User: My target is the BetI-type transcriptional repressor C-terminal domain-containing protein from Actinomycetes: MLPLRPDARATSRMNAAYVLEAMHDPTLQRQVGIGLREGRAMVGRLIRQALEDGHMPADRDPDIETDLILALTGFATLIELDVVEPQAALAAIDQHLDRLFRPAA

The starting nanobody is: EVQLQESGGGLVQAGGSLRLSCAASGSLDNVLFAGWYRQAPGKQREVVAVILRAGRTLYVDSVKGRFTISRDNAKNTVYLQMNSLKPEDTAVYYCNVVELSPGPVAEWGKGTLVTVSS

The two are predicted to dock like this:
Amino acid sequence: MLPLRPDARATSRMNAAYVLEAMHDPTLQRQVGIGLREGRAMVGRLIRQALEDGHMPADRDPDIETDLILALTGFATLIELDVVEPQAALAAIDQHLDRLFRPAA
Amino acid sequence: EVQLQESGGGLVQAGGSLRLSCAASGSLDNVLFAGWYRQAPGKQREVVAVILRAGRTLYVDSVKGRFTISRDNAKNTVYLQMNSLKPEDTAVYYCNVVELSPGPVAEWGKGTLVTVSS
Repeated sequence: MLPLRPDARATSRMNAAYVLEAMHDPTLQRQVGIGLREGRAMVGRLIRQALEDGHMPADRDPDIETDLILALTGFATLIELDVVEPQAALAAIDQHLDRLFRPAA
Repeated sequence: EVQLQESGGGLVQAGGSLRLSCAASGSLDNVLFAGWYRQAPGKQREVVAVILRAGRTLYVDSVKGRFTISRDNAKNTVYLQMNSLKPEDTAVYYCNVVELSPGPVAEWGKGTLVTVSS
């Protein structure tokens, strides 16, 4: 399997093309994984704080909700491939986040 | 990926106010949410306030009613207005965003120091 062409921007940002290039370079793969884990932790702290503060129903699993937010960023690949229009992806994300951050009725 | 620069920190007496700015190098239109975080010496970085792309705001209980997060997309800037400051608010304050691309990757800057004296 041939490596993807290096992207000079990859050292200062984490994007879909950078992640794909990292799959073929063990050192870069480790570095990308560290950054994504830290980003997951940042979102997880937000979700746990929001749950604790009553900004979502008390029965939500914070790890699941964190990983659903991570999954929403997968729209970037669908947009790049012209499967989903950017505005439709953003509308779906906005609706999900508005529903997520509602206390139980 | 937007680059972020925090500013507006300083030394202030308890009860005082500061306004922090987080200037982005590019558009905030695809930012899913933006937040202010803080880290006191010897503590973990904690969430202070978050603003969602659609405008809803969330605050940690210890700052609710005192701090206001806002966003000006025309200026590519996120703000934190801090009123009624207390010594326990002393920390280095960081901003961060979650963009649609590259997603939830945290790249923390140097932050801006807020010191609240009693």

How does it sit on the target?

Advisor: Every structure and change in binding here is a computed prediction, with no measurement to confirm it. Numbering runs sequentially along each chain, without an antibody scheme.

The binder's CDR3 lies against helices bearing target Gly35, Met42, Leu70 and Thr73. CDR1 reaches target Leu46 and Ile93, while CDR2 packs on target Phe101 and forms salt bridges with target Asp94 and Asp98. Framework Tyr37 and Trp108 also cover target Met42. This design is our first template, the running best on which each variant is built.

User: In CDR3, Pro102 rests on target Met14 and Asn15, and Gly103 grazes target Thr73. Does Pro102Leu + Gly103Phe strengthen the binder's hold?

Advisor: Yes, predicted binding is stronger, and this becomes the template. The pose shifts, with Leu102 against target Asn15 and Ala16, and Phe103 against target Asn15, Tyr18, Val19, Val32 and Leu36. The ring plausibly fills a hydrophobic patch that glycine cannot, though the two substitutions share the credit.

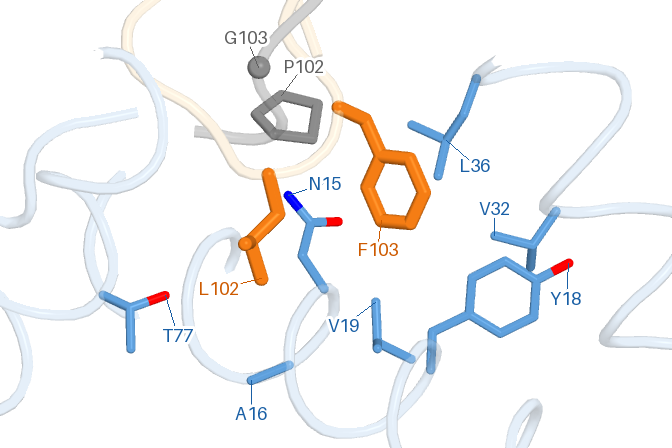
Pro102Leu + Gly103Phe near target Asn15, Tyr18, Val19 and Leu36, with old side chains gray, new ones orange and target residues blue. These views use one predicted model apiece and draw its polar contacts as dashes; some don't hold up in repeat predictions, and the text doesn't count them.

User: CDR2's Leu58 packs against target His55 and Phe101. I need a binder at least as good as the template. Does Leu58Ile clear that bar?

Advisor: Yes, it is predicted to match the template, which stays in place. Isoleucine keeps both partners, suggesting that this spot accepts either branching pattern.

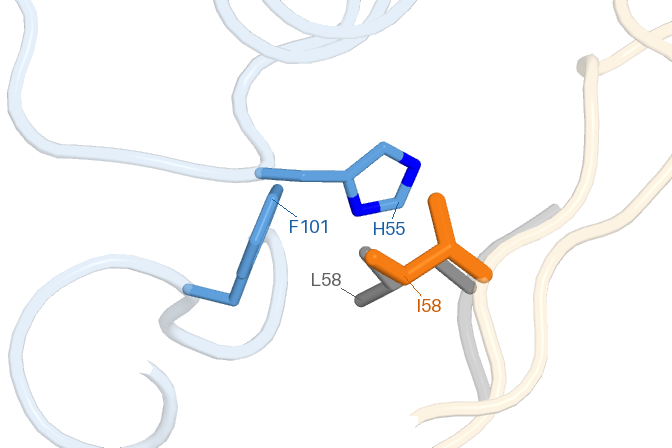
Leu58Ile beside target His55 and Phe101.

User: CDR2's Leu52 sits on target Phe101, and CDR3's Ser101 brushes target Asn15, Thr73 and Ala76. How does Leu52Met + Ser101Val compare with the template?

Advisor: Its predicted affinity falls short. Met52 still meets target Phe101 and Val101 finds target Ser12, but the pose moves and framework Val47 loses its contacts with target Leu46 and Gln49. That displacement may be the cost, and either substitution could cause it.

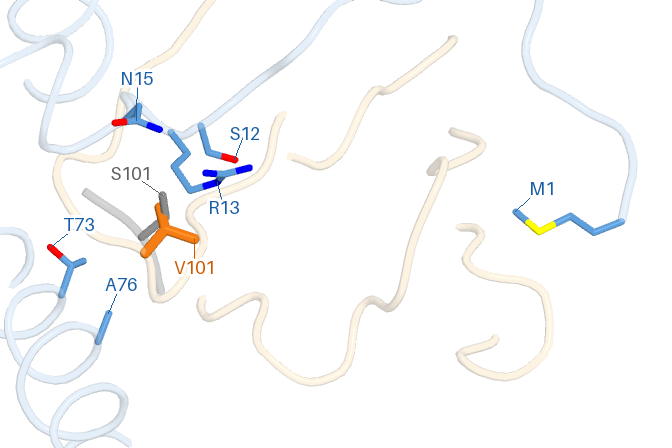
Ser101Val among target Ser12, Asn15, Thr73 and Ala76.

User: Does Leu52Tyr alone, at that same contact with target Phe101, tighten binding?

Advisor: No, modelled binding gets weaker. Tyr52 touches target Leu97 as well as Phe101, but the backbones of binder Val47 and Tyr59 lose hydrogen bonds to target Gln49 and His55. The larger ring may nudge neighbouring strands out of position.

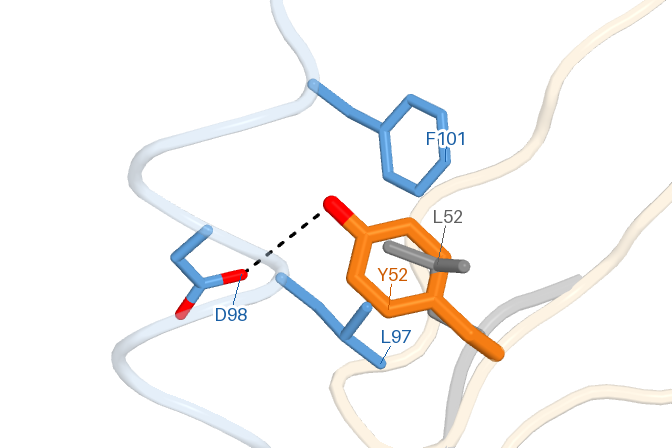
Leu52Tyr with target Leu97, Asp98 and Phe101.

User: CDR1's Phe33 packs on target Leu46 and Ile69, and Leu102 on target Asn15 and Ala16. Is Phe33Tyr + Leu102Pro at least as good as the template?

Advisor: Yes, it surpasses it in the prediction and becomes the new template. Tyr33 keeps only target Leu46, and the restored proline makes just glancing contacts. In the shifted pose, the binder's N-terminus engages the target: Val2 hydrogen-bonds to target Thr11 and Gln3 packs on target Arg9. Proline may set the CDR3 turn favorably, but its effect cannot be separated from the tyrosine's.

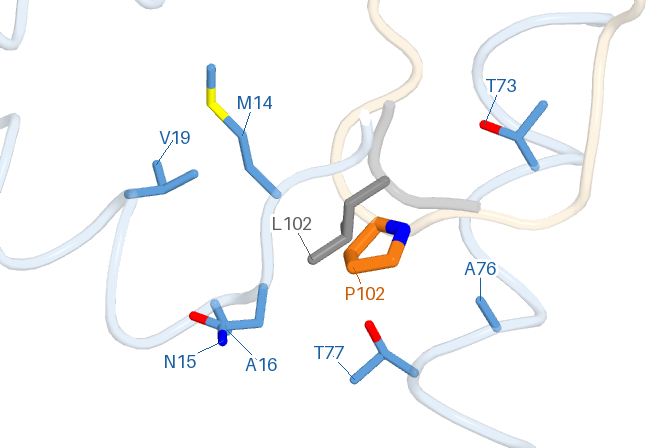
Leu102Pro near target Met14, Asn15, Ala16 and Thr73.

User: CDR2's Arg56 packs on target Phe101 and hydrogen-bonds to the backbone of that residue and target Asp98. CDR3's Val98 skims target Met42, Val43 and Thr73. How does Arg56His + Val98Tyr compare?

Advisor: It falls far below the template in predicted affinity. His56 loses the hydrogen bonds, Tyr98 presses on target Val43, Leu70 and Thr73, and the pose shifts, releasing the N-terminal contacts. Histidine probably lacks arginine's reach, and tyrosine may crowd the helices.

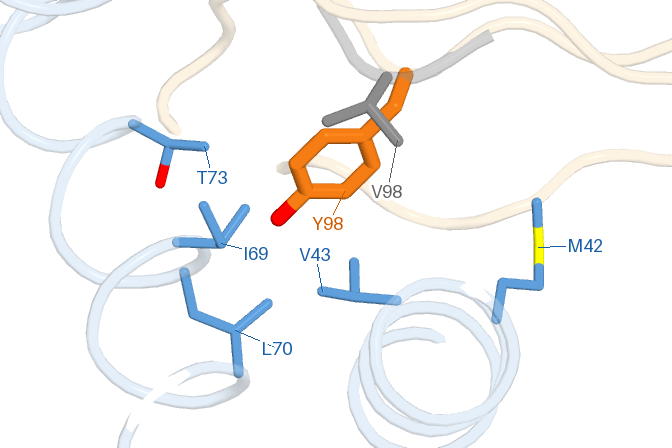
Val98Tyr among target Met42, Val43, Leu70 and Thr73.

User: Leu52 still rests on target Phe101. CDR3's Leu100 packs on target Thr73 and Ile93, and its backbone hydrogen-bonds to target Arg13. Does Leu52Tyr + Leu100Pro strengthen the hold?

Advisor: No, predicted binding is much weaker, and no reliable pose emerges. Tyr52 is already unfavorable in an earlier template, and proline may add to that by restricting the backbone and removing leucine's packing.

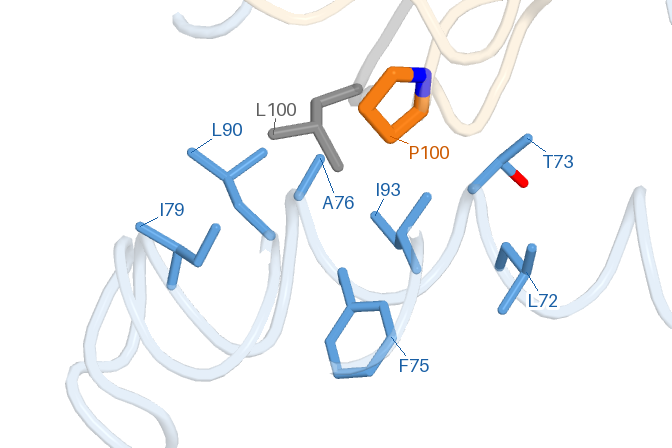
Leu100Pro near target Thr73, Phe75, Ala76 and Ile93.

User: CDR3's Glu99 has a hydrogen bond to target Thr11 and a salt bridge to target Arg13. Ser101 now hydrogen-bonds through its backbone to target Thr73. Does Glu99Pro + Ser101Phe clear the bar?

Advisor: No, the prediction puts it far short. Pro99 has no stable partner. Phe101 packs on target Thr73, Phe75, Ala76 and Ile79, but the pose moves and the hydrogen bonds at both positions go. Extra hydrophobic contact apparently cannot make up for them.

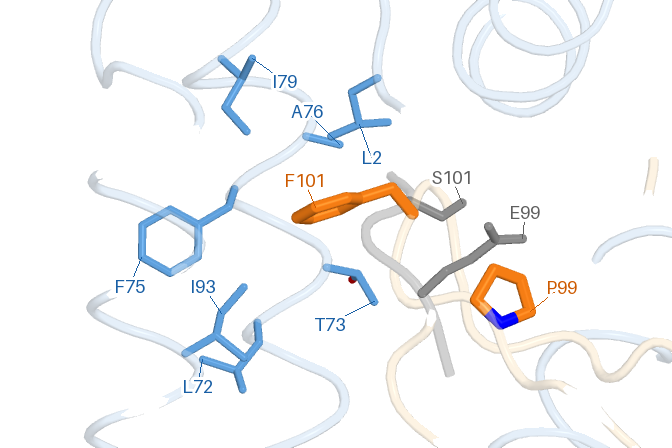
Glu99Pro + Ser101Phe with target Thr73, Phe75, Ala76 and Ile79.

User: Arg56 bonds to the target backbone at Asp98 and Phe101, and the backbone of CDR2's Tyr59 bonds to target His55. Where does Arg56Tyr + Tyr59Leu stand against the template?

Advisor: Far behind in computed affinity. The pose shifts, Tyr56 keeps only the packing on target Phe101, and Leu59 just brushes target Gln49. Both variants lacking Arg56 lose its hydrogen bonds, which suggests they matter, although neither isolates that position.

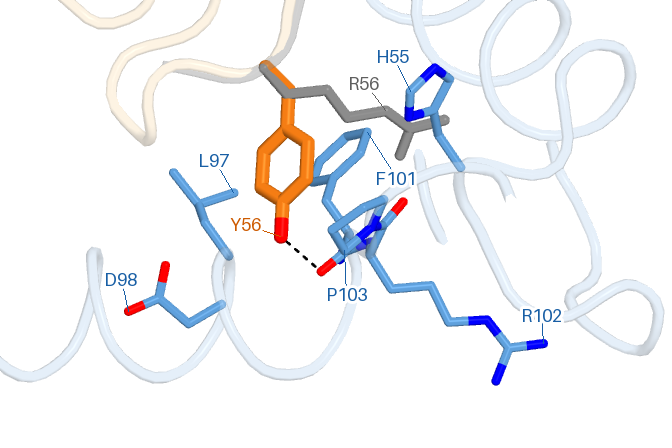
Arg56Tyr near target Asp98, Phe101 and Arg102, with the old binder laid onto the new pose.

User: Leu58 covers target His55 and Phe101, and Ser101 bonds to target Thr73. Does Leu58Asp + Ser101Thr improve binding?

Advisor: No, it is expected to bind far more weakly, and the model finds no convincing pose. A carboxylate probably suits that aromatic surface poorly, while threonine's branch could disturb CDR3. Their shares are unknown.

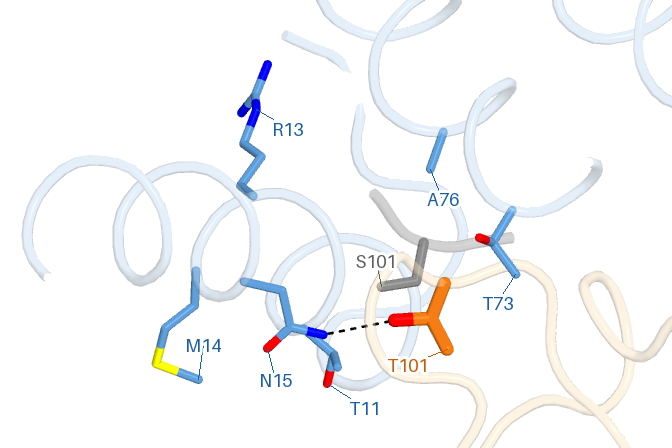
Ser101Thr near target Met14, Asn15, Thr73 and Ala76.

User: CDR2's Arg53 packs on target Leu90 and forms a salt bridge with target Asp94. CDR3's Val105 nestles against target Ser12, Met14, Gly35 and Leu36. Does Arg53Ile + Val105Tyr at least equal the template?

Advisor: No, its predicted binding is much poorer. Ile53 keeps target Leu90 but cannot form the salt bridge. Tyr105 lies along target Gly35, Leu36 and Gly39 in a shifted pose. Lost charge pairing and added bulk could both contribute.

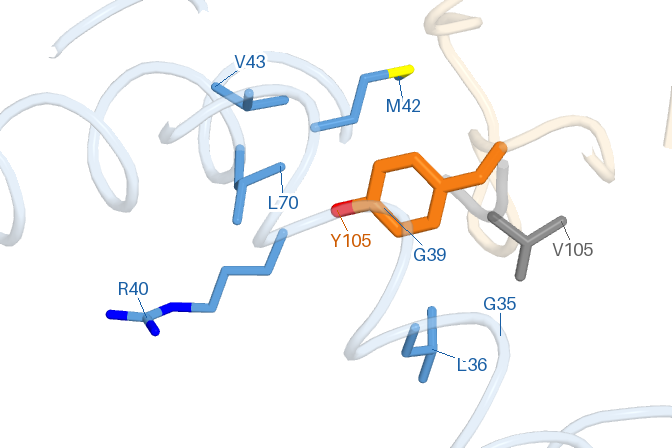
Val105Tyr beside target Gly35, Leu36 and Gly39.

User: Val97, at the base of CDR3, only grazes target Thr11 and Met42. How does Val97Gly compare?

Advisor: It falls short in the prediction. Gly97 still grazes target Met42, but the pose moves and the N-terminal contacts with target Arg9 and Thr11 disappear. Valine's own contacts explain little, so it may instead brace the loop, which glycine would loosen.

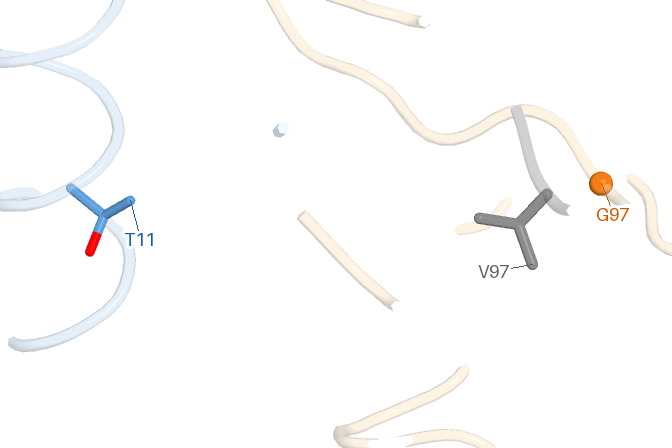
Val97Gly near target Thr11.

User: CDR1's Asn30 lightly touches target Leu90, and CDR2's Ala54 packs on target Asp94. Does Asn30Thr + Ala54Val strengthen binding?

Advisor: No, predicted binding stays roughly where it is, and so does the template. Thr30 has no lasting contact and Val54 keeps the same partner. Both positions seem to tolerate modest changes.

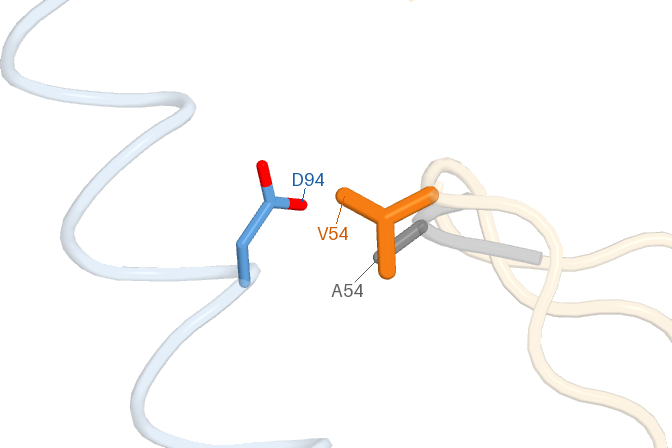
Ala54Val beside target Asp94.

User: Arg53 lies on target Leu90 and pairs with target Asp94. Does Arg53Glu clear the bar?

Advisor: No, it is predicted to miss by a wide margin, with no dependable pose. Reversing the charge probably turns attraction to target Asp94 into repulsion, and here no second substitution clouds the reading.

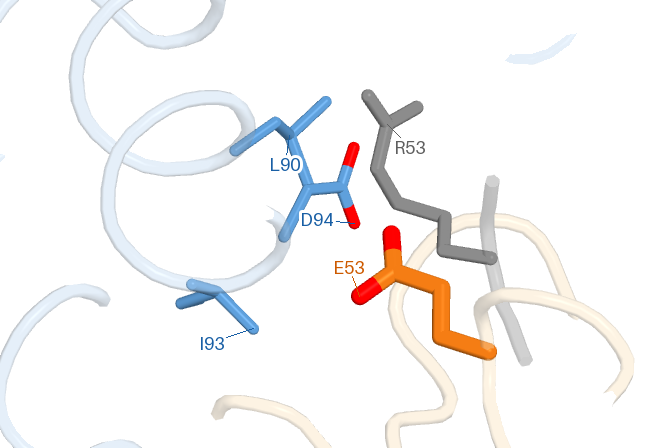
Arg53Glu with target Leu90, Ile93 and Asp94.

User: Phe103 now packs on target Met14, Asn15, Ala16 and Val19. CDR3's Ala106 touches target Glu38 and Met42, with a backbone hydrogen bond to target Gly35. How does Phe103Ser + Ala106Tyr compare?

Advisor: It closely matches the template in predicted affinity and does not replace it. Ser103 retains only target Asn15, while Tyr106 keeps the backbone bond and packs on target Gly39 and Met42. One ring may compensate for the other, or Phe103 may matter less than its contacts suggest. The N-terminal contacts vanish here too, so they appear dispensable.

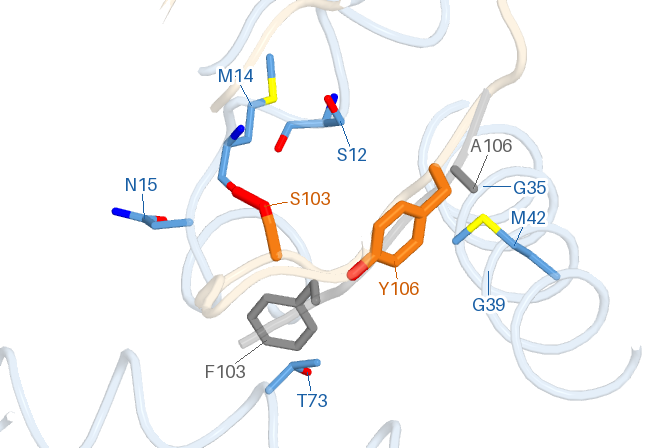
Phe103Ser + Ala106Tyr with target Met14, Asn15, Gly35, Gly39 and Met42.

User: Tyr59 bonds to target His55 through its backbone. Does Tyr59Val strengthen the hold?

Advisor: Yes, modelled binding is stronger, and this becomes the template. Val59 hardly touches target His55, and some N-terminal contacts go. However, framework Val60 now packs on target Gln49, and Asp61 gains packing and a backbone hydrogen bond with target Asp53. The benefit looks indirect, perhaps because valine lets this stretch settle closer. The earlier Leu59 comes paired with Arg56Tyr, so it says little about this position.

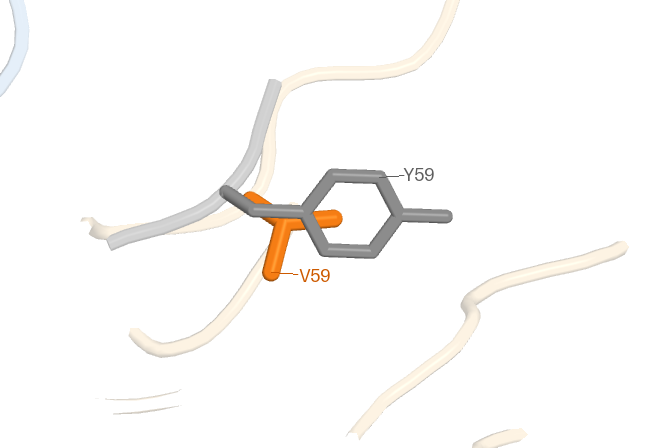
Tyr59Val, with no target residue close enough to be drawn.

User: Tyr33 rests on target Leu46, and Arg53 meets target Leu90 and Asp94. Is Tyr33His + Arg53Lys at least as good as the template?

Advisor: No, it falls far short in the prediction and has no trustworthy pose. Lysine keeps the charge but may miss arginine's geometry, and histidine offers target Leu46 a smaller, more polar ring. Either could be responsible.

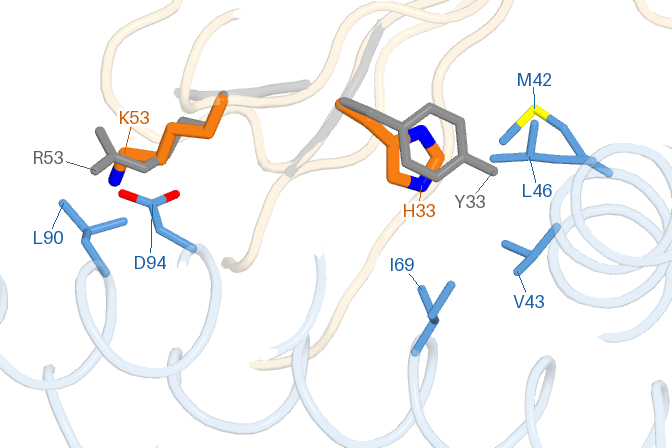
Tyr33His + Arg53Lys laid onto the earlier design's pose, near target Leu46, Leu90 and Asp94.

User: Which design comes out best overall?

Advisor: The one carrying Phe33Tyr + Tyr59Val + Gly103Phe, with position 102 back at proline. It is predicted to bind far better than the start, through a confidently modelled interface: EVQLQESGGGLVQAGGSLRLSCAASGSLDNVLYAGWYRQAPGKQREVVAVILRAGRTLVVDSVKGRFTISRDNAKNTVYLQMNSLKPEDTAVYYCNVVELSPFPVAEWGKGTLVTVSS

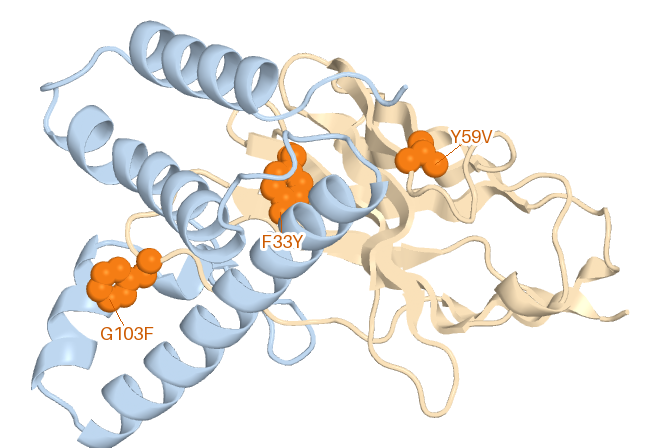
The final complex, with the target pale blue, the binder pale orange and side chains that differ from the start as orange spheres.

User: What does this target want from a binder?

Advisor: In CDR2, the predictions favor Arg53 facing target Asp94 and Arg56 reaching the target backbone around Phe101. Aliphatic side chains suit that phenylalanine: leucine at binder position 52, and leucine or isoleucine at 58. Valine is preferred over tyrosine at 59, and CDR1's Tyr33 covers target Leu46.

In CDR3, they favor keeping Val97 at the base, Glu99 bonded to target Thr11, and Leu100 and a small Ser101 against target Thr73. Phe103 and Val105 cover the hydrophobic surface around target Met14, though Ser103 is tolerated alongside Tyr106. The backbone at 106 bonds to target Gly35, and framework Tyr37 and Trp108 cover target Met42.

The clearest things to avoid are glutamate at 53, tyrosine at 52 and glycine at 97, each predicted to weaken binding on its own. Proline at 99 or 100, aspartate at 58 and large rings at 98, 101 or 105 also look unfavorable, but that evidence comes only from paired substitutions.